The target is a translation initiation factor from the Bacteroidota/Chlorobiota group.

Target sequence: MVSKSHLDAMVTLKVRFEKKGRRGKGVTVVSGFHHTREDLESLARKLKSTCGAGGTVKNETIEIQGDHREKVKALLADMGFNVGK

Starting nanobody, numbered sequentially along the chain: QVQLVETGGGLVQAGGSLRLSCVASGGTFRILYMGWFRQAPGKERDFVAGILLEVGYTYYQDSVKGRFTISRDNAKNTVYLQMNSLKPEDTAVYYCKALEGSRGGGGRVGSVWGRGTLVTVSS

Predicted starting complex, target first:
């Protein structure tokens, strides 16, 4: 066992899908941030562009229209973020 | 496909400084993200610092915050890593990584690595 790094404690993000209403509609939600809203807006723009989808920053989370969990997790990991289950 | 070349590695005493450079060339010219990762002997490649090039947002591994600074020169397609107050545990091969997108947005994103530059910090 290696002592837990500060990265794991400070920057581990969660990616989940929230169903909204009927017909399988929903959003991919990225949470666990401790960044300013301005920082989140810049990251959200990157995620929206990569997924080809709309989205917004809400309550210190980023929401992306549709189910893009796998793509979002891969991109965040590629950018050096730790991503939880 | 973009190509990345790192320079600036070398041997330095603990407490010293180095500045790494990563020059991007070829491929598409829309590079969305550049970052630095490092791999110490026997360890996995770990994130060090990243920058979202369009807006200039930067973020760092906690162990390097306050000591390392990532910056950019978009005119030269270059990203820098200024490393100050170096410690022996910073010894590693440092790799530059870029994520590029297609022109026009909404397209696929490809990633590419540089060849790495060795940084050795002696006590």
């Amino acid at each position: 066992m290696v002592s837990k790094s500060h990265l794991d404690a400070m920057v581990t993000l969660k990616v989940r899908f929230e169903k909204k209403g009927r017909r399988g509609k929903g959003v991919t939600v990225v949470s666990g941030f401790h960044h300013t809203r301005e920082d989140l807006e810049s990251l959200a723009r990157k995620l929206k562009s990569t997924c080809g989808a709309g989205g917004t920053v809400k309550n210190e989370t980023i929401e992306i229209q549709g189910d893009h969990r796998e793509k979002v997790k891969a991109l965040l990991a590629d950018m050096g973020f730790n991503v939880g289950k | 496909q973009v190509q990345l070349v790192e320079t600036g590695g070398g041997l330095v005493q603990a407490g010293g400084s180095l500045r790494l450079s990563c020059v991007a060339s070829g491929g598409t010219f829309r590079i969305l993200y550049m970052g630095w990762f490092r791999q110490a002997p026997g360890k996995e490649r770990d994130f060090v610092a990243g920058i979202l090039l369009e807006v200039g947002y930067t973020y760092y591994q906690d162990s390097v915050k306050g000591r390392f600074t990532i910056s950019r020169d978009n005119a030269k397609n270059t990203v820098y890593l200024q490393m100050n107050s170096l410690k022996p545990e910073d010894t590693a091969v440092y790799y530059c990584k870029a994520l590029e997108g297609s022109r026009g947005g909404g397209g696929r994103v490809g990633s590419v690595w540089g060849r790495g530059t060795l940084v050795t910090v002696s006590s």

All structures and binding effects described here were predicted by computation, and none was measured.

The first design combined V55A in the nanobody's CDR2 with G106R in CDR3. The starting nanobody had no reliable placement on the target, so neither old residue had known contacts. Computed binding stayed about level, the placement remained uncertain, and the start was kept as the current lead.

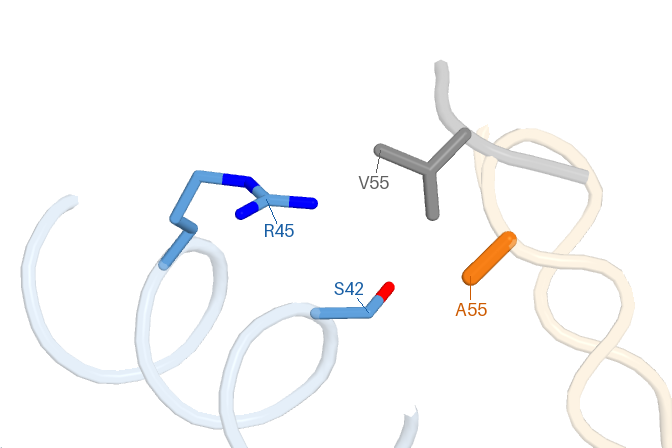
V55A near target S42 and R45, with the old side chain in gray, the new in orange and target residues in blue. Only one of the repeated predictions is pictured each time, with dashes for its possible hydrogen bonds; some don't hold up in repeat predictions, and the text doesn't count them.

G107R replaced a CDR3 glycine whose partners were likewise unknown. The modelled interaction was essentially unchanged. The added positive charge did not settle the nanobody into a position, and it was dropped.

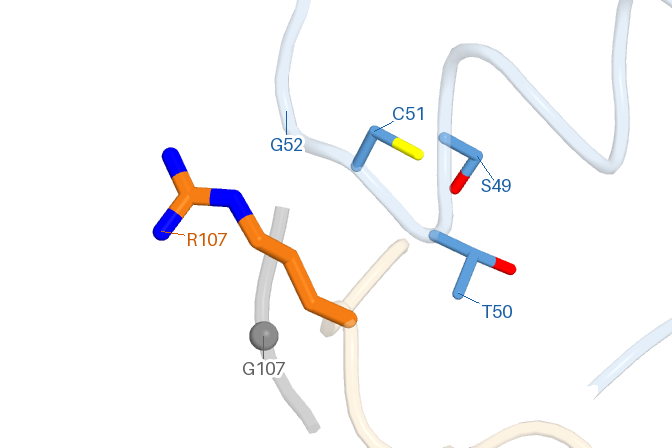
G107R with target S49, T50, C51 and G52.

G105P altered another unplaced CDR3 glycine. The modelled interface neither improved nor deteriorated. Proline restricts a backbone, but the binding mode stayed unresolved and the glycine was retained.

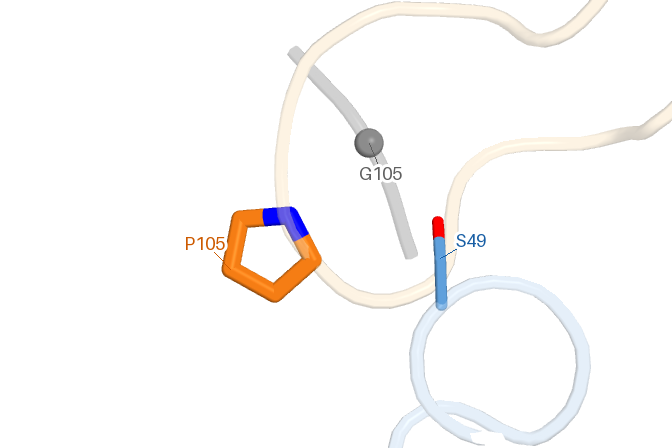
G105P beside target S49.

The next design paired L32Q in CDR1 with Y59M in CDR2, both without established contacts. Computed binding went down, and the pair was discarded. With no trustworthy pose, neither change could be singled out.

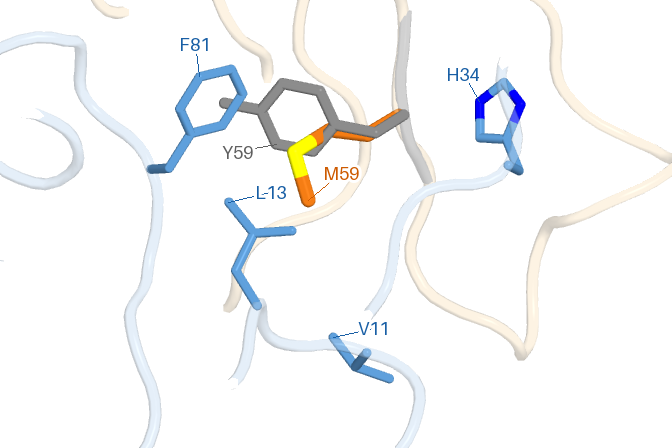
Y59M with target V11, L13, H34 and F81, the old binder laid onto the new pose.

Y57Q exchanged a CDR2 tyrosine, its partners still undefined, for glutamine. The modelled interaction got weaker, so Y57 stayed. No dependable contacts emerged, though the smaller, polar side chain may have offered less packing surface.

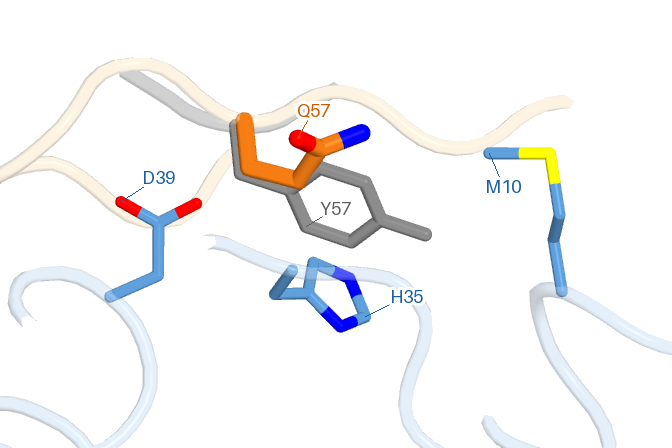
Y57Q with target M10, H35 and D39, the old binder laid onto the new pose.

L52F and Y57R changed two CDR2 residues that had no assignable contacts. The modelled interface deteriorated, and both were set aside. The pose was again too uncertain to explain why.

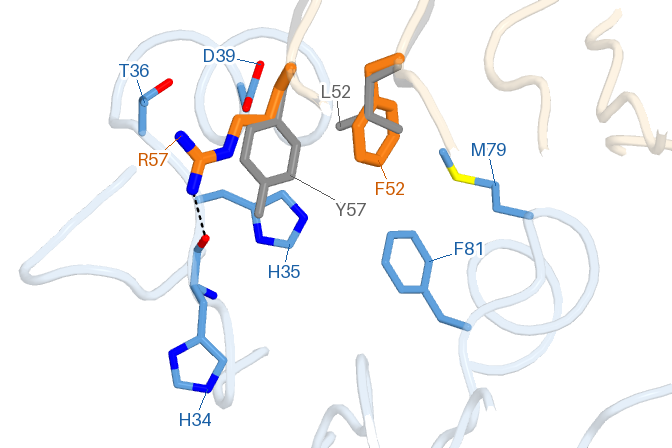
Y57R and L52F with target H34, H35, T36, D39, M79 and F81, the old binder laid onto the new pose.

G101F put an aromatic ring on a CDR3 glycine with no known partner. Computed binding went up, making this the current lead. The nanobody now had a credible pose, with F101 against target K46. Lysine has a long hydrocarbon stem beneath its charge, and a ring resting there probably helped anchor the loop.

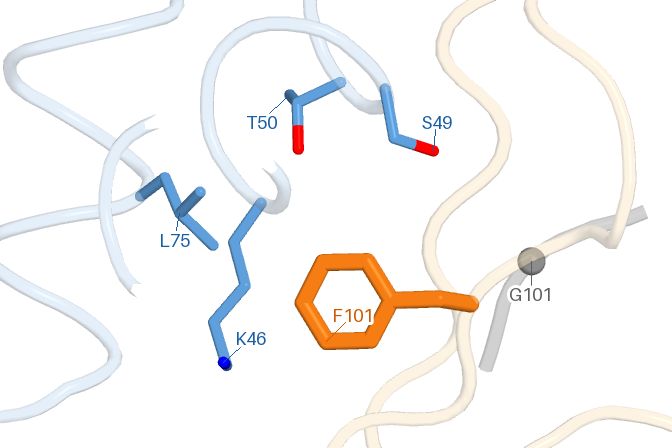
G101F with target K46, S49, T50 and L75.

F101L and G104N followed in CDR3, where F101 lay against target K46 and G104 had no lasting contact. The modelled interaction became weaker, and the current lead stood. The pose turned uncertain again, perhaps because leucine lacks the ring's broad face, although G104N may have contributed.

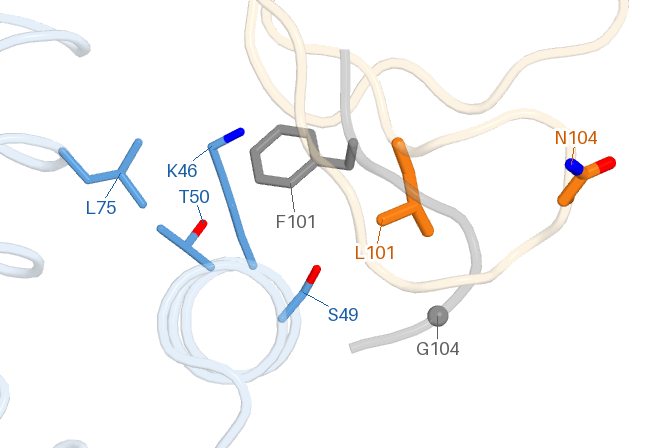
F101L and G104N with target K46, S49, T50 and L75.

E54D shortened a CDR2 side chain that hydrogen-bonded to target S42 and formed salt bridges with target R45 and K46. The modelled interface improved, and the change was carried forward. D54 kept all those partners, while the nanobody's L52 gained contact with K46. The shorter acid plausibly let the loop sit closer without giving up its charge pairing.

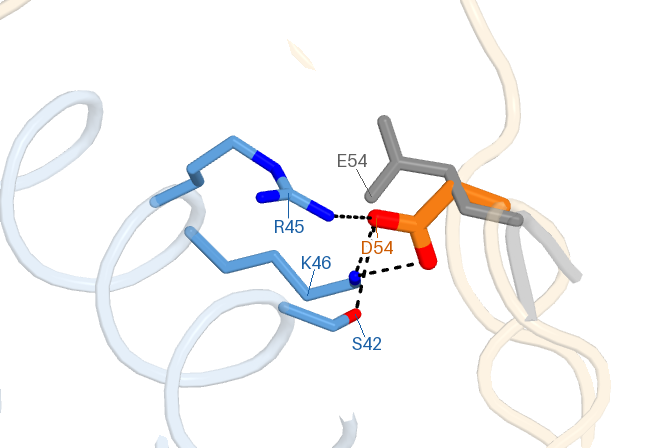
E54D with target S42, R45 and K46.

L52V and F101S shrank two nanobody residues that touched target K46, with F101 by now also reaching target L75. Computed binding fell sharply, and neither was kept. The reliable pose disappeared, probably because nonpolar bulk was stripped from around K46, but the two effects could not be separated.

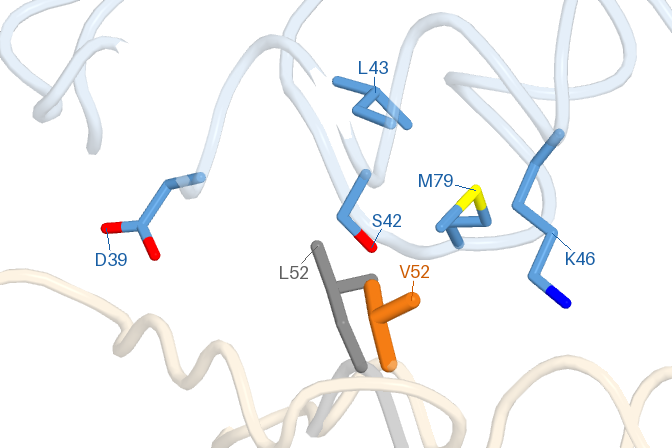
L52V with target D39, S42, L43, K46 and M79.

Y33S replaced a CDR1 tyrosine that rested on target M79 and hydrogen-bonded to its backbone. The modelled interaction got much weaker, so the tyrosine remained. The nanobody could no longer be placed with confidence. Serine has a hydroxyl too, but presumably lacked both the reach for that bond and the surface to cover methionine.

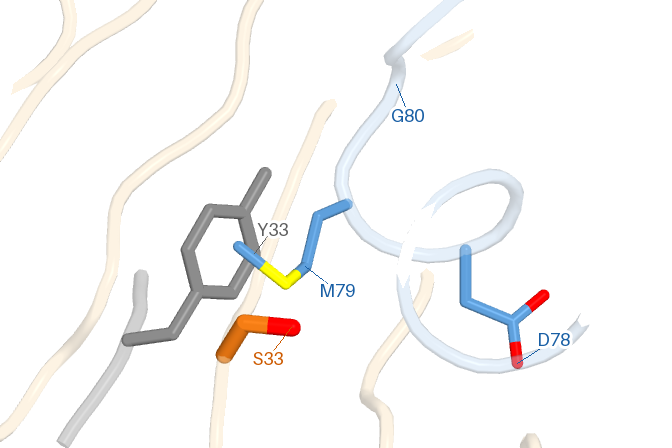
Y33S with target D78, M79 and G80.

Y57N came with G107S. Y57 had hydrogen-bonded to target H35 and lain against H35 and D39, while G107 only grazed target S49 and T50. The modelled interface deteriorated badly, and the design was dropped. N57 bonded to target D39 and S42, and S107 found no stable partner. The pose shifted, bringing the nanobody's Y59 to H35 and D39 but costing D54 its links to S42 and R45. The new polar contacts apparently did not repay that disruption.

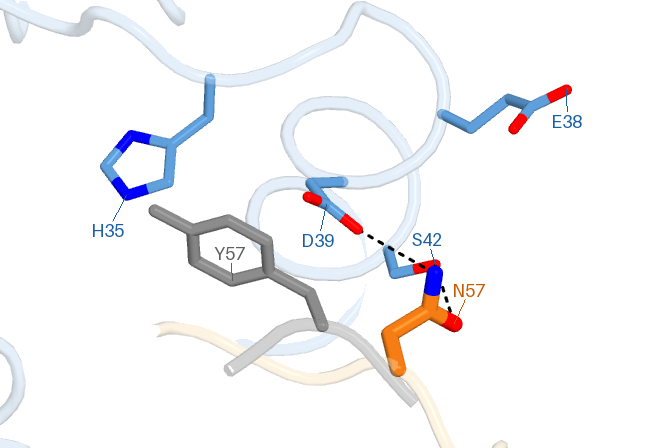
Y57N with target H35, E38, D39 and S42.

Y57M altered the same tyrosine, at target H35 and D39, alongside L99I in CDR3, where leucine touched target D78 and M79. Computed binding rose, and this became the current lead. Both new residues kept those packing partners, though the hydrogen bond from position 57 was gone. The nanobody's L52 gained target L43 and M79, and its R108 backbone bonded to target T50. Either change may have allowed a snugger fit, and the tyrosine's hydrogen bond seemed dispensable.

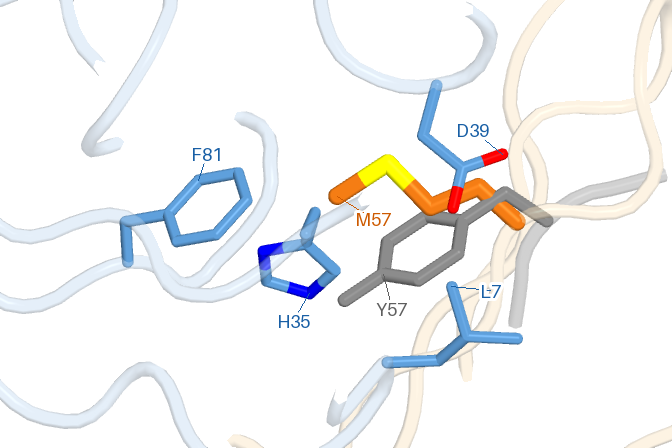
Y57M with target L7, H35, D39 and F81.

L32F enlarged a CDR1 residue touching target K46, while G105D replaced a CDR3 glycine that brushed target S49. The modelled interaction grew stronger, and both were adopted. F32 spanned target K46 and L75, whereas D105 had no persistent contact. The nanobody's T58 backbone bonded to target H35, I99 reached L75 and F101 reached S49, although R108 lost target T50, L75 and D78. Broader nonpolar packing is a plausible cause, but neither change was tested alone.

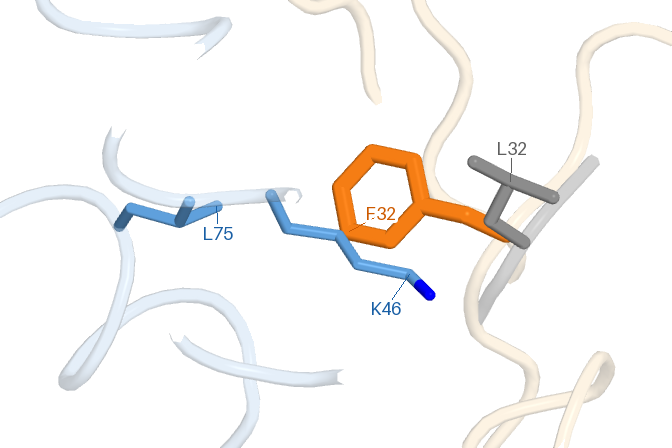
L32F with target K46 and L75.

The next design combined F29D in CDR1 with E100A, G106P and G107R in CDR3. F29 and E100 had no regular contacts, and the glycines only skimmed target S49 and T50. The modelled interface improved, and all four entered the current lead. D29 and A100 stayed unengaged, but the P106 backbone hydrogen-bonded to S49, and R107 bonded to the backbone of target C51 and lay against G52. A stiffer, better attached loop may have outweighed R107's proximity to the positive target K71 and the loss of the nanobody's S111 bond to target D78. G107R alone had made no difference at the start, so any benefit from it probably depended on other changes.

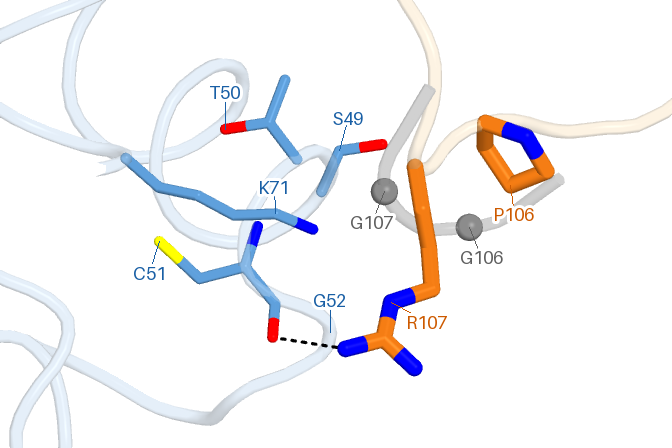
G107R and G106P with target S49, T50, C51, G52 and K71.

Y33V and D54N altered the tyrosine bonded to the backbone of target M79 and the acid paired with target S42, R45 and K46. Computed binding went down steeply, and the current lead was retained. V33 still touched M79 and N54 still bonded to S42, but the backbone bond and salt bridges vanished. The pose shifted, and P106 lost target S49. Valine has no hydroxyl and asparagine no charge, so either could have loosened the fit.

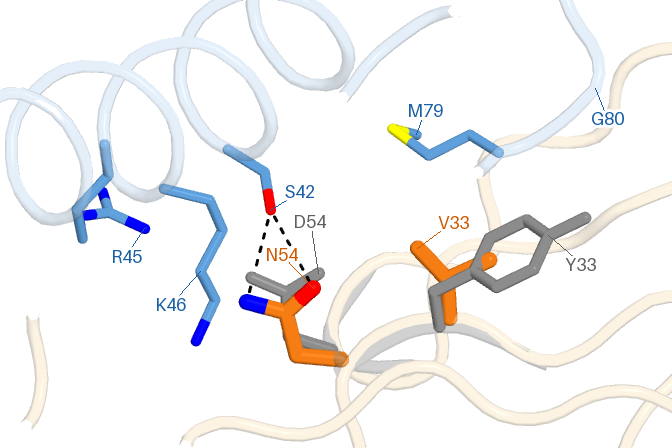
D54N and Y33V with target S42, R45, K46, M79 and G80.

Y33L and D54Q changed those same positions, facing target M79 and the S42, R45 and K46 patch, together with K97R and R107M in CDR3. K97 had formed a salt bridge with target D78 and bonded to its backbone, while R107 met target C51 and G52. The modelled interaction became far weaker, and none was kept. The nanobody took a different pose, with L33 and R97 at target L7, Q54 grazing target H34 and T36, and M107 on target S42, L43 and M79. Changing several polar anchors together probably removed what had fixed its orientation.

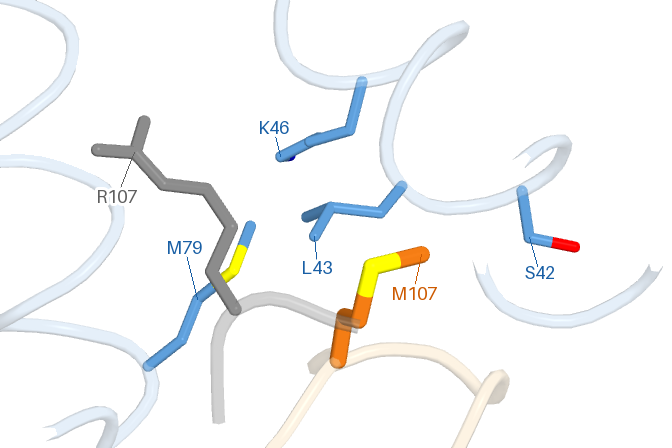
R107M with target S42, L43, K46 and M79, the old binder laid onto the new pose.

S111K lengthened a CDR3 residue that only just reached target D78. Computed binding held about steady, and the change was not adopted. K111 packed against D78 and formed a salt bridge, and R107 gained target T50 and moved clear of K71, but Y59 lost target M10. With the nanobody's K97 paired to D78 in the current lead, another lysine may have had little to add.

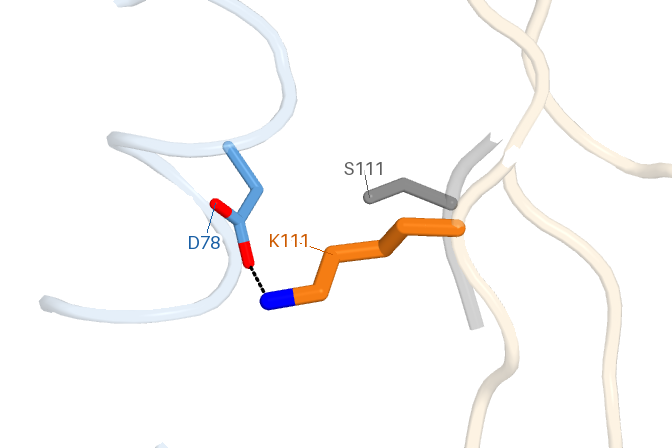
S111K beside target D78.

The best design carried F29D, L32F, E54D, Y57M, L99I, E100A, F101 in place of glycine, G105D, G106P and G107R. Its computed binding was far above that of the start, and its interface was predicted with confidence.

Final sequence: QVQLVETGGGLVQAGGSLRLSCVASGGTDRIFYMGWFRQAPGKERDFVAGILLDVGMTYYQDSVKGRFTISRDNAKNTVYLQMNSLKPEDTAVYYCKAIAFSRGDPRRVGSVWGRGTLVTVSS

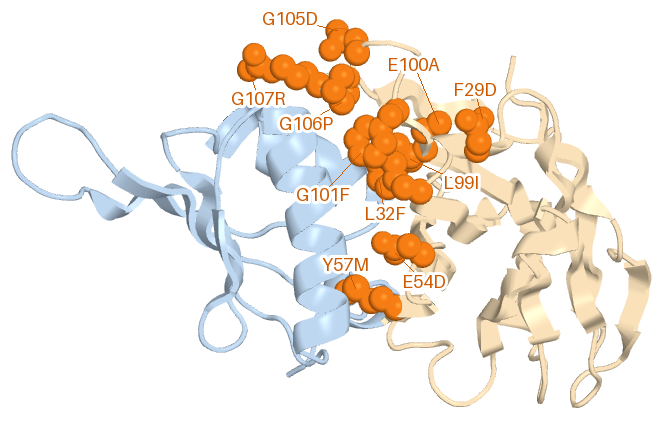
The final complex, with the target pale blue, the binder pale orange and side chains that differ from the start as orange spheres.

The predictions favor a binder that meets target K46 with both packing and charge: aromatic rings at 32 and 101, and an acid at 54, preferably aspartate, that also engages target S42 and R45. Around target D78 and M79 they favor Y33 for its reach to the backbone, K97 for its salt bridge, and nonpolar L52 and I99. The binder's Y59 adds packing on target M10 and F81, and framework F37 and F47 cover target G80. At the edges, M57 suits target H35 and D39, while P106 and R107 hold the stretch from target S49 to G52. Support for 32, 57, 99, 106 and 107 comes from combined changes, and for 37, 47, 59 and 97 mainly from modelled contacts.

The predictions argue against replacing Y33, neutralizing D54, shrinking L52 or F101, or putting glutamine, asparagine or arginine at 57, though many of these were tried only in combination. They also suggest that an extra hydrogen bond or salt bridge is worth little if it displaces or duplicates an existing anchor.